Mutations in a nanobody designed against a GerMN domain-containing protein

Target, a GerMN domain-containing protein from Actinomycetes: MAATAALAGCGISDAGPRNAGAPAVGGLNREGSELVRVYFLTPDGPWPATRPAPPGAGPQQALDALLGGPTAQERARGLDTALPAGSRVGVQTSAGTVDLRLPWTVAELAGAAVSQLVCTAAAAPGIPGGKPPVDVVVRVHEAGFEGSPWEVGCDETGTVVPRGHAPSG

Starting nanobody (VHH): QVQLVETGGGLVQAGGSLRLSCATSGFTSNIFISGWYRQAPGKERELVASITSDGSTRYADSVKGRFTISRDNAKNTISLEMNSLKPDDTAVYYCNIVQLNERKNRNWGQGTQVTVSS

Folding the sequences together gives this model.
Amino acid sequence: MAATAALAGCGISDAGPRNAGAPAVGGLNREGSELVRVYFLTPDGPWPATRPAPPGAGPQQALDALLGGPTAQERARGLDTALPAGSRVGVQTSAGTVDLRLPWTVAELAGAAVSQLVCTAAAAPGIPGGKPPVDVVVRVHEAGFEGSPWEVGCDETGTVVPRGHAPSG
Amino acid sequence: QVQLVETGGGLVQAGGSLRLSCATSGFTSNIFISGWYRQAPGKERELVASITSDGSTRYADSVKGRFTISRDNAKNTISLEMNSLKPDDTAVYYCNIVQLNERKNRNWGQGTQVTVSS
Repeated sequence: MAATAALAGCGISDAGPRNAGAPAVGGLNREGSELVRVYFLTPDGPWPATRPAPPGAGPQQALDALLGGPTAQERARGLDTALPAGSRVGVQTSAGTVDLRLPWTVAELAGAAVSQLVCTAAAAPGIPGGKPPVDVVVRVHEAGFEGSPWEVGCDETGTVVPRGHAPSG
Repeated sequence: QVQLVETGGGLVQAGGSLRLSCATSGFTSNIFISGWYRQAPGKERELVASITSDGSTRYADSVKGRFTISRDNAKNTISLEMNSLKPDDTAVYYCNIVQLNERKNRNWGQGTQVTVSS
């Protein structure tokens, strides 16, 4: 929501971002800072936390930030994660596509954690091809599985949806 | 809370067939992915087949062409039809589902033993 315009005039972004040492308090795009969305959880569902990112930050940095969990300030505002601590996810990109290489099967994750991964990947900066997040395909490669990844996306409501149809064959 | 009950396992000779069934209940939102998994003694549990809500299926290479996954939304069951069984298919078979709003890890069911004799 452009409400994040609310960041400035009305004090509405009081729950807003903090920190990274950059002076980008409440700012949307100041001086070349990018904003990155990292999907954490509230009691009402997935929520994109916005953080400043260095220029050139890409999907790997977004997924690393996600797996690092909420900051202390984000936790104080009620943001949480369902993702296991201490894990890494491999990230590769191609035009309009992010491949995620998980150290788990999806059955080992809460469903909300799957949504955090997919929606953070789809919203990441730096995906070649310039597609809006809703058009990004996320290919999820599960640990130990010697088959095709499943292909998903994140819609405008933050819901994970299928992007491939069953069988090309 | 989600409950998963696997049935249909048993002892079968190589080349034989079995049909596994999984009764699902206790879910609170649409199921996004349904899957069958297996765990042989001394090995990690592995994904065998999955089906997404749009009907797309995926199979491990070792079972492709021999196994078929399906889901019956009216009966809330997930099935795995297994043909041309091999001794290497011997394992405990488990089903599971993914609901994208679910906050806690899913519990596994008891599983159902499949034993393929040579």

The site includes a largely helical stretch of the target from T105 to V114, a loop carrying E142, F145 and E146, and the strand residues L41, W150, T159, V160 and P162. The binder meets it with all three CDRs and part of its framework. Numbering is sequential along each chain and follows no antibody scheme.

All structures and outcomes below are computational predictions assessed at the interface, and none is measured. Each trial mutates the best design so far, called the reference, and is compared with it. The first reference is the starting nanobody.

1. The binder receives F32R, Y59V and K104M. F32, in CDR1, rests against target W150, V152, V160, V161 and P162. Y59 in CDR2 only grazes target F145 and G147, and K104 in CDR3 grazes target A110. The result is a large predicted loss, and the mutations are dropped. The complex cannot be modelled with confidence, so no new contacts can be described. A charged arginine on a nonpolar patch is a plausible cause, although the trial does not separate the three changes.

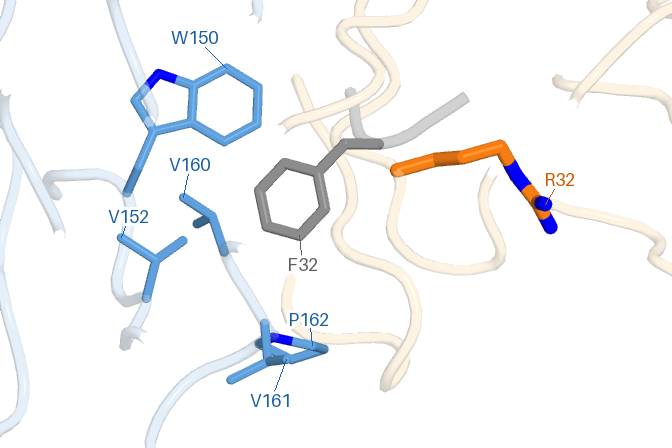
Binder F32R with target W150, V152, V160, V161 and P162, showing the old side chain in gray, the new one in orange and the target's residues in blue. These views use one predicted model apiece and draw its polar contacts as dashes; a bond that most other predictions lack is treated as absent in the text.

2. L100Y alters a CDR3 leucine that lies against target V114 and V160 and forms a backbone hydrogen bond with target A112. The mutation is predicted to be tolerated, with no clear benefit, and is not kept. Tyrosine retains the hydrogen bond and V160, and trades V114 for target T159. Elsewhere, binder F32 leaves target V152 and V161, and binder N96 leaves target A107. The position apparently has room for a ring but gains nothing overall from this one.

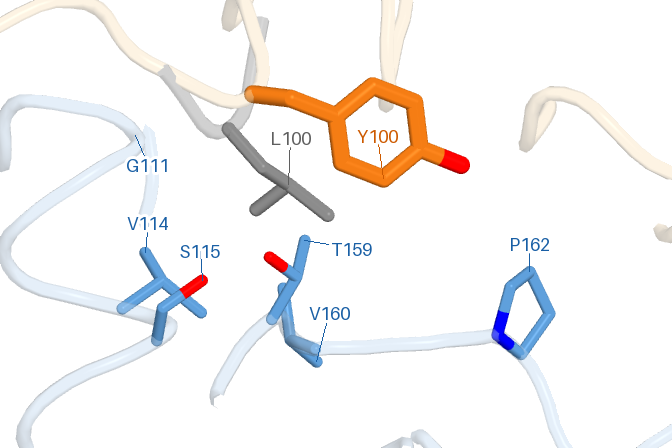
Binder L100Y with target V114, T159, V160 and neighboring residues.

3. G55S, L100I and R103G are made together. Binder G55, in CDR2, has no steady contact, and L100 touches target A112, V114 and V160. R103, in CDR3, leans on target L41 and hydrogen-bonds to the backbone of target T42. The set is predicted to be strongly damaging and is discarded. S55 still has no steady partner, I100 merely brushes target T159, and G103 brushes target A110 and A112. Binder N105 also loses its hydrogen bond to target A110. A loosened CDR3 is the likely explanation, but neither mutation in that loop can be singled out.

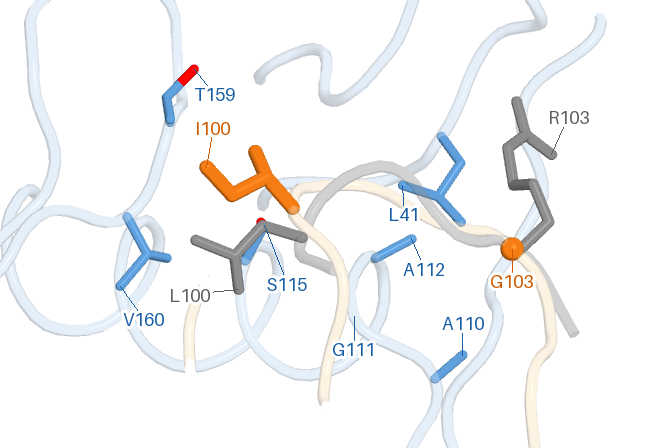
Binder R103G and L100I with target L41, A110, A112, T159, V160 and neighboring residues.

4. I33F puts an aromatic ring in place of a CDR1 isoleucine that contacts target W150. The prediction is essentially unchanged, and the reference stands. Phenylalanine keeps W150 and reaches target V106, while binder Y37 picks up target T105. However, binder L100 loses both its hydrogen bond to target A112 and its contact with target V160. The added and lost interactions may roughly cancel.

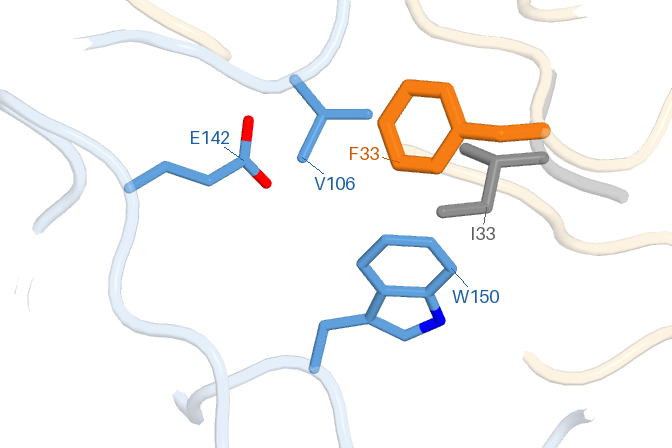
Binder I33F with target V106, E142 and W150.

5. N105P replaces a CDR3 asparagine that hydrogen-bonds to the backbone of target A110. This gives a predicted gain, and the mutant becomes the reference. The proline ring settles against target E108, L109 and A110. The gain comes even though the asparagine's bond is gone, binder R106 loses its bonds to the backbone of target A107 and L109, and binder D61 lies close to the like-charged target E146. A close-fitting ring that also stiffens the loop may be worth more here than hydrogen bonds that compete with water.

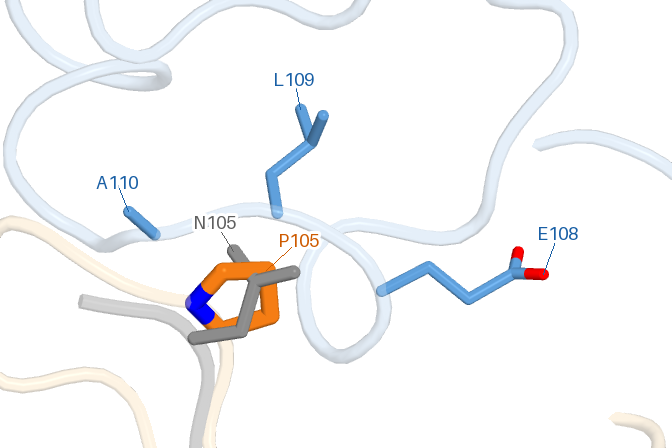
Binder N105P with target E108, L109 and A110.

6. The binder takes S53N, V98A and L100W. S53, in CDR2, lightly touches target P162. In CDR3, V98 sits against target V106, and L100 holds target V160 and the backbone bond to target A112. A large predicted loss follows, and the reference is unchanged. N53 lies closer against P162, but A98 nearly loses V106, and W100 contacts target W150 and V160 without the A112 bond. Binder D54 leaves P162, and backbone bonds from binder D61 to target E146 and from binder E102 to target G111 disappear. The bulky tryptophan may displace the loop, or the alanine may leave a gap, and the trial cannot tell these apart.

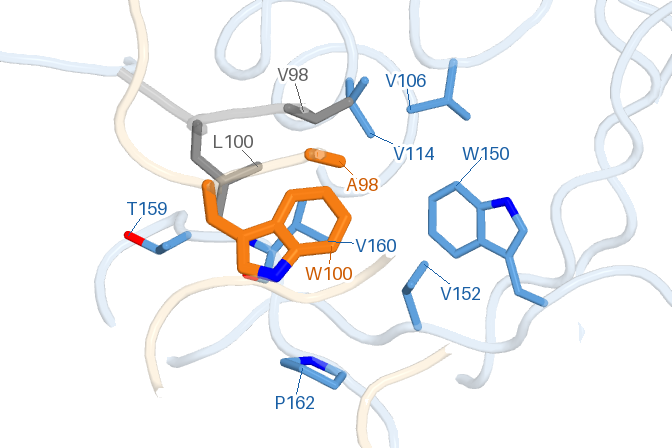
Binder L100W and V98A with target V106, W150, V160 and neighboring residues.

7. R58K exchanges one basic residue for another in CDR2. Binder R58 forms a salt bridge with target E142, lies along target F145 and W150, and hydrogen-bonds to the backbone of target S148. The exchange is predicted to be damaging and is not kept. Lysine makes all the same contacts, so these do not explain the loss. Nearby, binder T52 gains target W150, while binder D61 loses its backbone bond to target E146 along with the like-charge approach. Arginine's flat guanidinium group may suit the aromatic rings and polar partners better than lysine's compact amine.

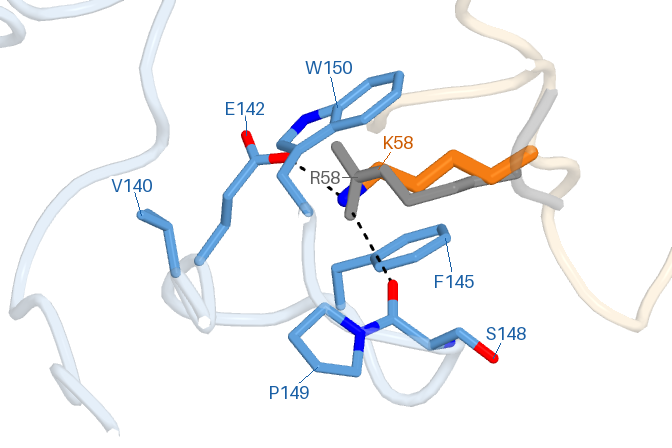
Binder R58K with target E142, F145, S148, W150 and neighboring residues.

8. L100V shortens the binder leucine that contacts target V160 and bonds to the backbone of target A112. The outcome is a predicted loss, so leucine stays. Valine makes neither interaction and only skims target T159, much as isoleucine does in trial 3. Both residues branch at the beta carbon, which may restrict the loop's backbone or keep the side chain from reaching the surface. Tyrosine, which is tolerated, branches farther out, as leucine does.

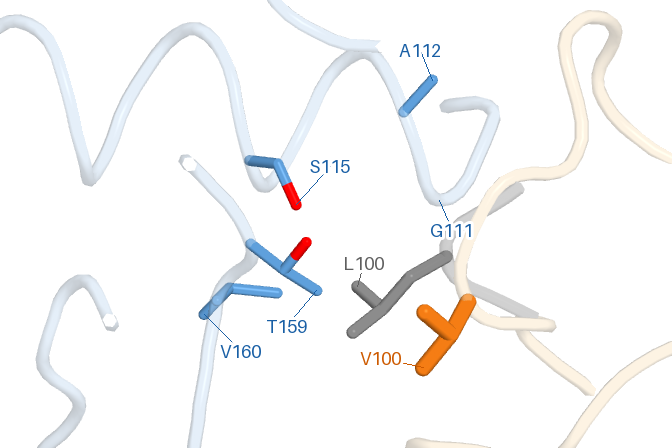
Binder L100V with target A112, T159, V160 and neighboring residues.

9. R58G, L100F and E102Y are combined. Binder R58 engages target E142, F145, S148 and W150, and L100 engages target A112 and V160. E102, in CDR3, forms backbone hydrogen bonds with target G111 and A112. The combination is predicted to be severely damaging and is set aside. G58 has only faint contact with target F145, W150 and A166. F100 keeps V160 but not the A112 bond, while Y102 keeps both backbone bonds, which need no particular side chain. Binder F32 also leaves target V161 and P162, and binder D61 loses its bond to target E146. Removing the arginine probably contributes, given trial 7, though the other mutations may share the blame.

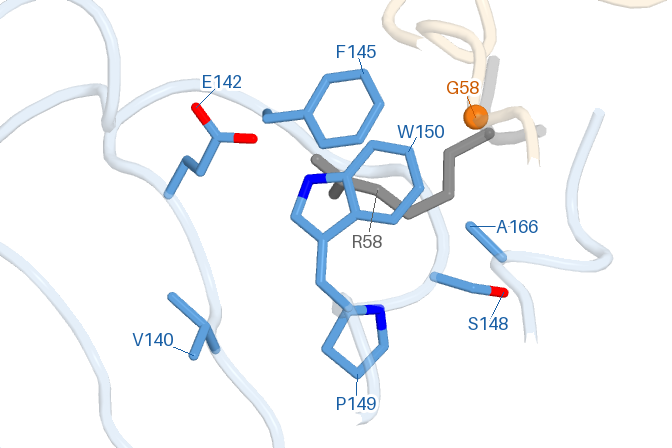
Binder R58G with target E142, F145, S148, W150, A166 and neighboring residues.

10. R58V, made alone, puts a small hydrophobic residue in place of the binder arginine that touches target E142, F145, S148 and W150. The predicted loss is large, and arginine is retained. Valine still contacts both aromatic rings but can form neither the salt bridge to E142 nor the side-chain hydrogen bond to S148. Since lysine keeps these and costs less, the polar interactions appear to supply much of this position's value.

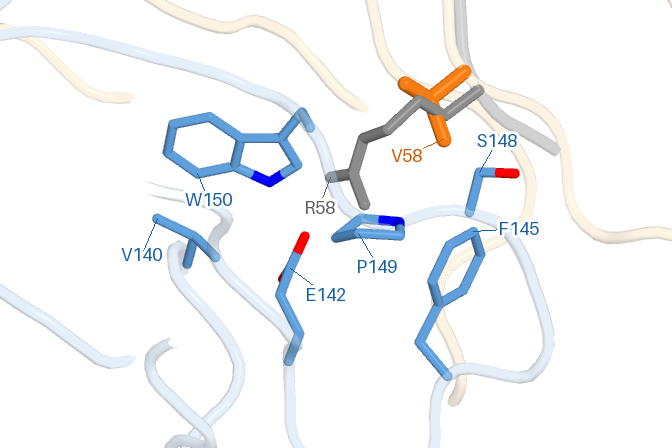
Binder R58V with target E142, F145, S148, W150 and neighboring residues.

11. N96W enlarges a residue at the base of CDR3 that rests on target A107. It is predicted to be damaging and is not carried forward. Tryptophan keeps A107 and adds target V106, yet in another part of the interface binder D61 loses its backbone bond to target E146 and its closeness to that charge. The local contacts do not account for the loss. One possibility is that the large ring shifts how the nanobody sits on the helix.

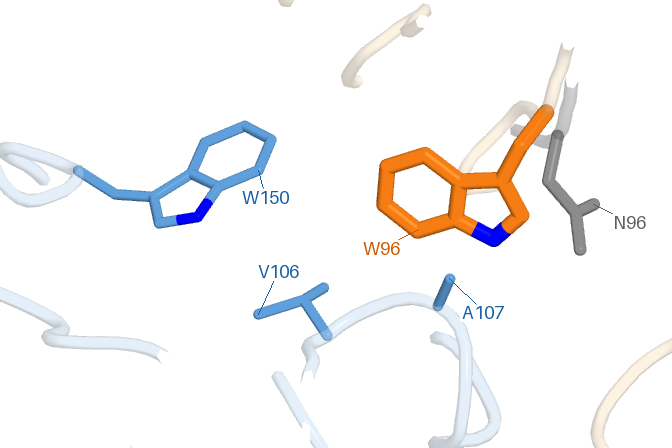
Binder N96W with target V106, A107 and W150.

12. F32L substitutes leucine for the CDR1 phenylalanine that spans target W150, V152, V160, V161 and P162. The mutation is predicted to be advantageous, and the reference now carries it along with N105P. Leucine keeps only W150 and V160. Binder L100 moves onto target T159, giving up V160 and its bond to target A112, so those interactions are evidently not essential. The reduced contacts offer no obvious reason for the gain. A smaller side chain that is still hydrophobic may let CDR1 and CDR3 fit the surface with less strain.

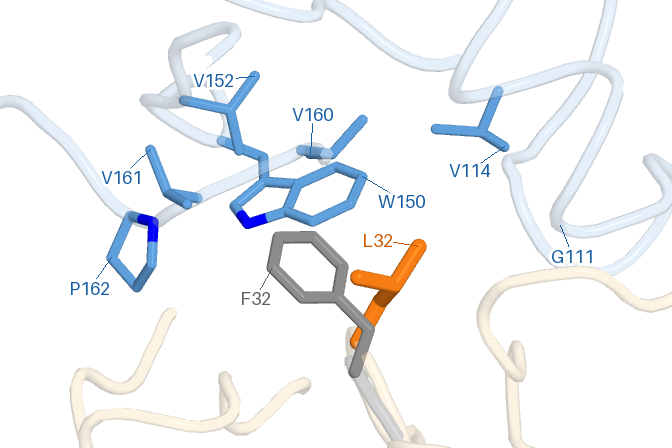
Binder F32L with target W150, V152, V160, V161, P162 and neighboring residues.

13. N101F changes a CDR3 asparagine that has only glancing contact with target G111 and A112. It is predicted to be tolerated, without a gain, and the reference stays as it is. Phenylalanine touches the same two residues just as lightly. In this setting the side chain seems to lie too far from the target for its chemistry to matter.

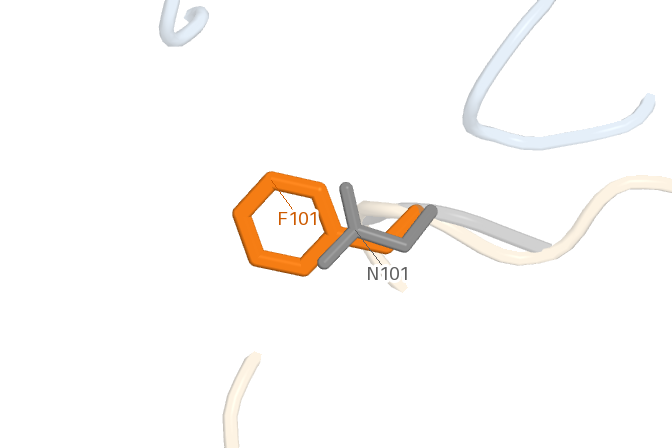
Binder N101F, with no target residue close enough to be drawn.

14. Y59D introduces an acid in place of a CDR2 tyrosine that brushes target F145, E146 and G147. The predicted effect is neutral, and the mutation is not adopted. Aspartate has the same slight contacts. Losing a ring and adding a negative charge both pass without apparent cost, which suggests that this side chain contributes little to the interface, unlike its neighbor, binder R58.

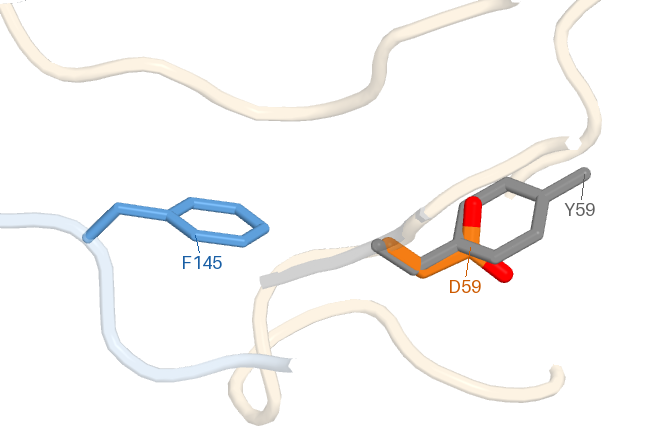
Binder Y59D with target F145.

15. T52A, N101F and R106S are introduced together. Binder T52, in CDR2, contacts target W150. In CDR3, N101 grazes target G111 and A112, and R106 no longer has a steady partner. The three yield a predicted gain and all enter the reference. A52 lies against both W150 and target P162, F101 now rests on target T159, and S106 remains without a steady contact. Binder L32 adds target V114 and P162, and binder D54 hydrogen-bonds to the backbone of target G164. The smaller residue at 52 may let CDR1 and CDR2 draw closer to the target. N101F alone is neutral in trial 13, so the gain appears to need at least one of the other mutations, but neither is tested separately.

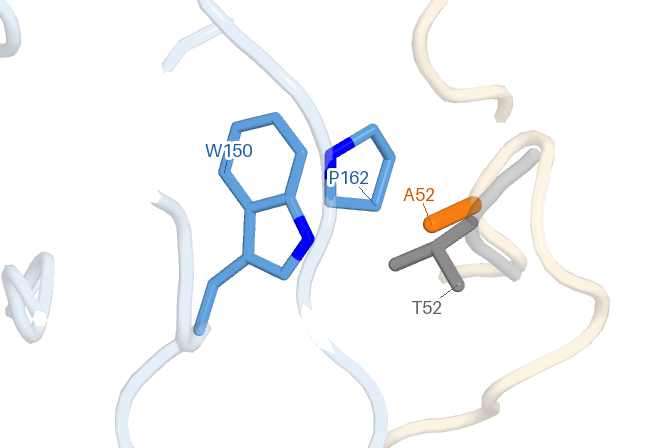
Binder T52A with target W150 and P162.

16. The binder receives S53N, R103I and P105R. S53 lightly touches target P162, R103 contacts target L41 and bonds to the backbone of target T42, and P105 sits against target E108, L109 and A110. This brings a predicted loss, and none of the three is kept. N53 stays marginal, I103 only skims target L41, A82, A110 and A112, and R105 retains E108 and L109 but not A110. Binder L32 and A52 both leave P162, and binder D54 loses its bond to target G164. Giving up the T42 bond or the proline's rigidity could unsettle the pose, although the individual effects are unresolved.

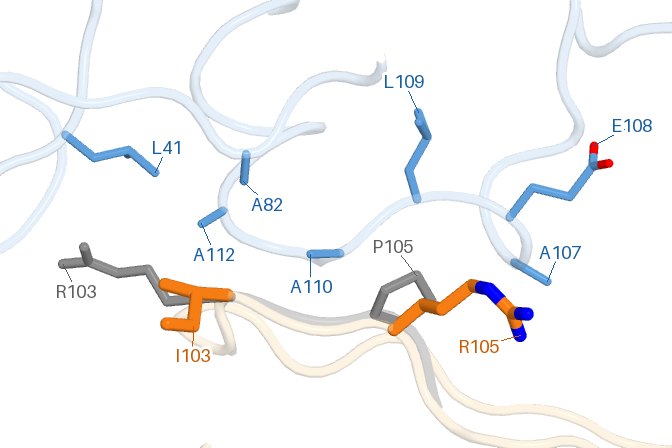
Binder R103I and P105R with target L41, A82, E108, L109, A110, A112 and neighboring residues.

The best design overall is the one from trial 15, carrying F32L, T52A, N101F, N105P and R106S. It shows a large predicted gain over the starting nanobody, and its interface is modelled with confidence.

Final nanobody: QVQLVETGGGLVQAGGSLRLSCATSGFTSNILISGWYRQAPGKERELVASIASDGSTRYADSVKGRFTISRDNAKNTISLEMNSLKPDDTAVYYCNIVQLFERKPSNWGQGTQVTVSS

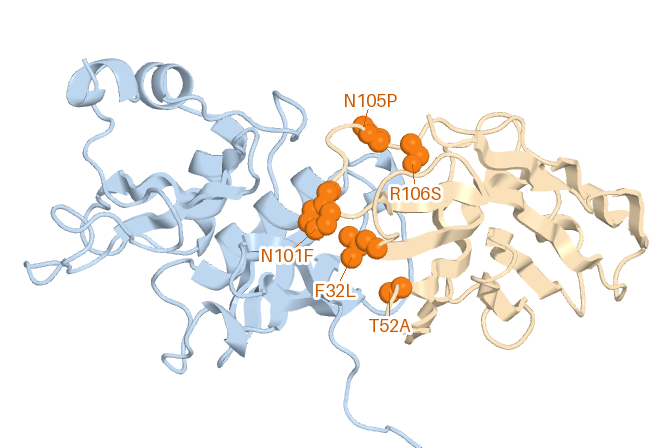
The whole final complex, with the target in pale blue, the binder in pale orange and the side chains that differ from the start as orange spheres.

For this target, the predictions favor arginine at binder position 58, where one side chain can pair with target E142, bond to the backbone of target S148 and lie along target F145 and W150. Around target W150, V160 and P162 they favor hydrophobic residues of modest size, with leucine preferred to phenylalanine at binder 32 and either isoleucine or phenylalanine accepted at 33. Alanine at binder 52 fits this pattern, although its support comes only from a combined trial.

Along the target's helical stretch, the predictions favor proline at binder 105, against target E108 to A110, and leucine at binder 100, where tyrosine is also tolerated. The best design keeps the backbone bonds from binder 102 to target G111 and A112, as well as binder V98 on target V106 and binder R103 at target L41 and T42. Every trial that replaces V98 or R103 gives a predicted loss, though always alongside other mutations. Binder positions 59 and 101 appear more permissive.

The predictions argue against replacing binder R58, even with lysine, against beta-branched residues at 100, against tryptophan at 96 and, less certainly, against a charge at 32. A larger side chain that touches more of this target is not reliably predicted to bind it better.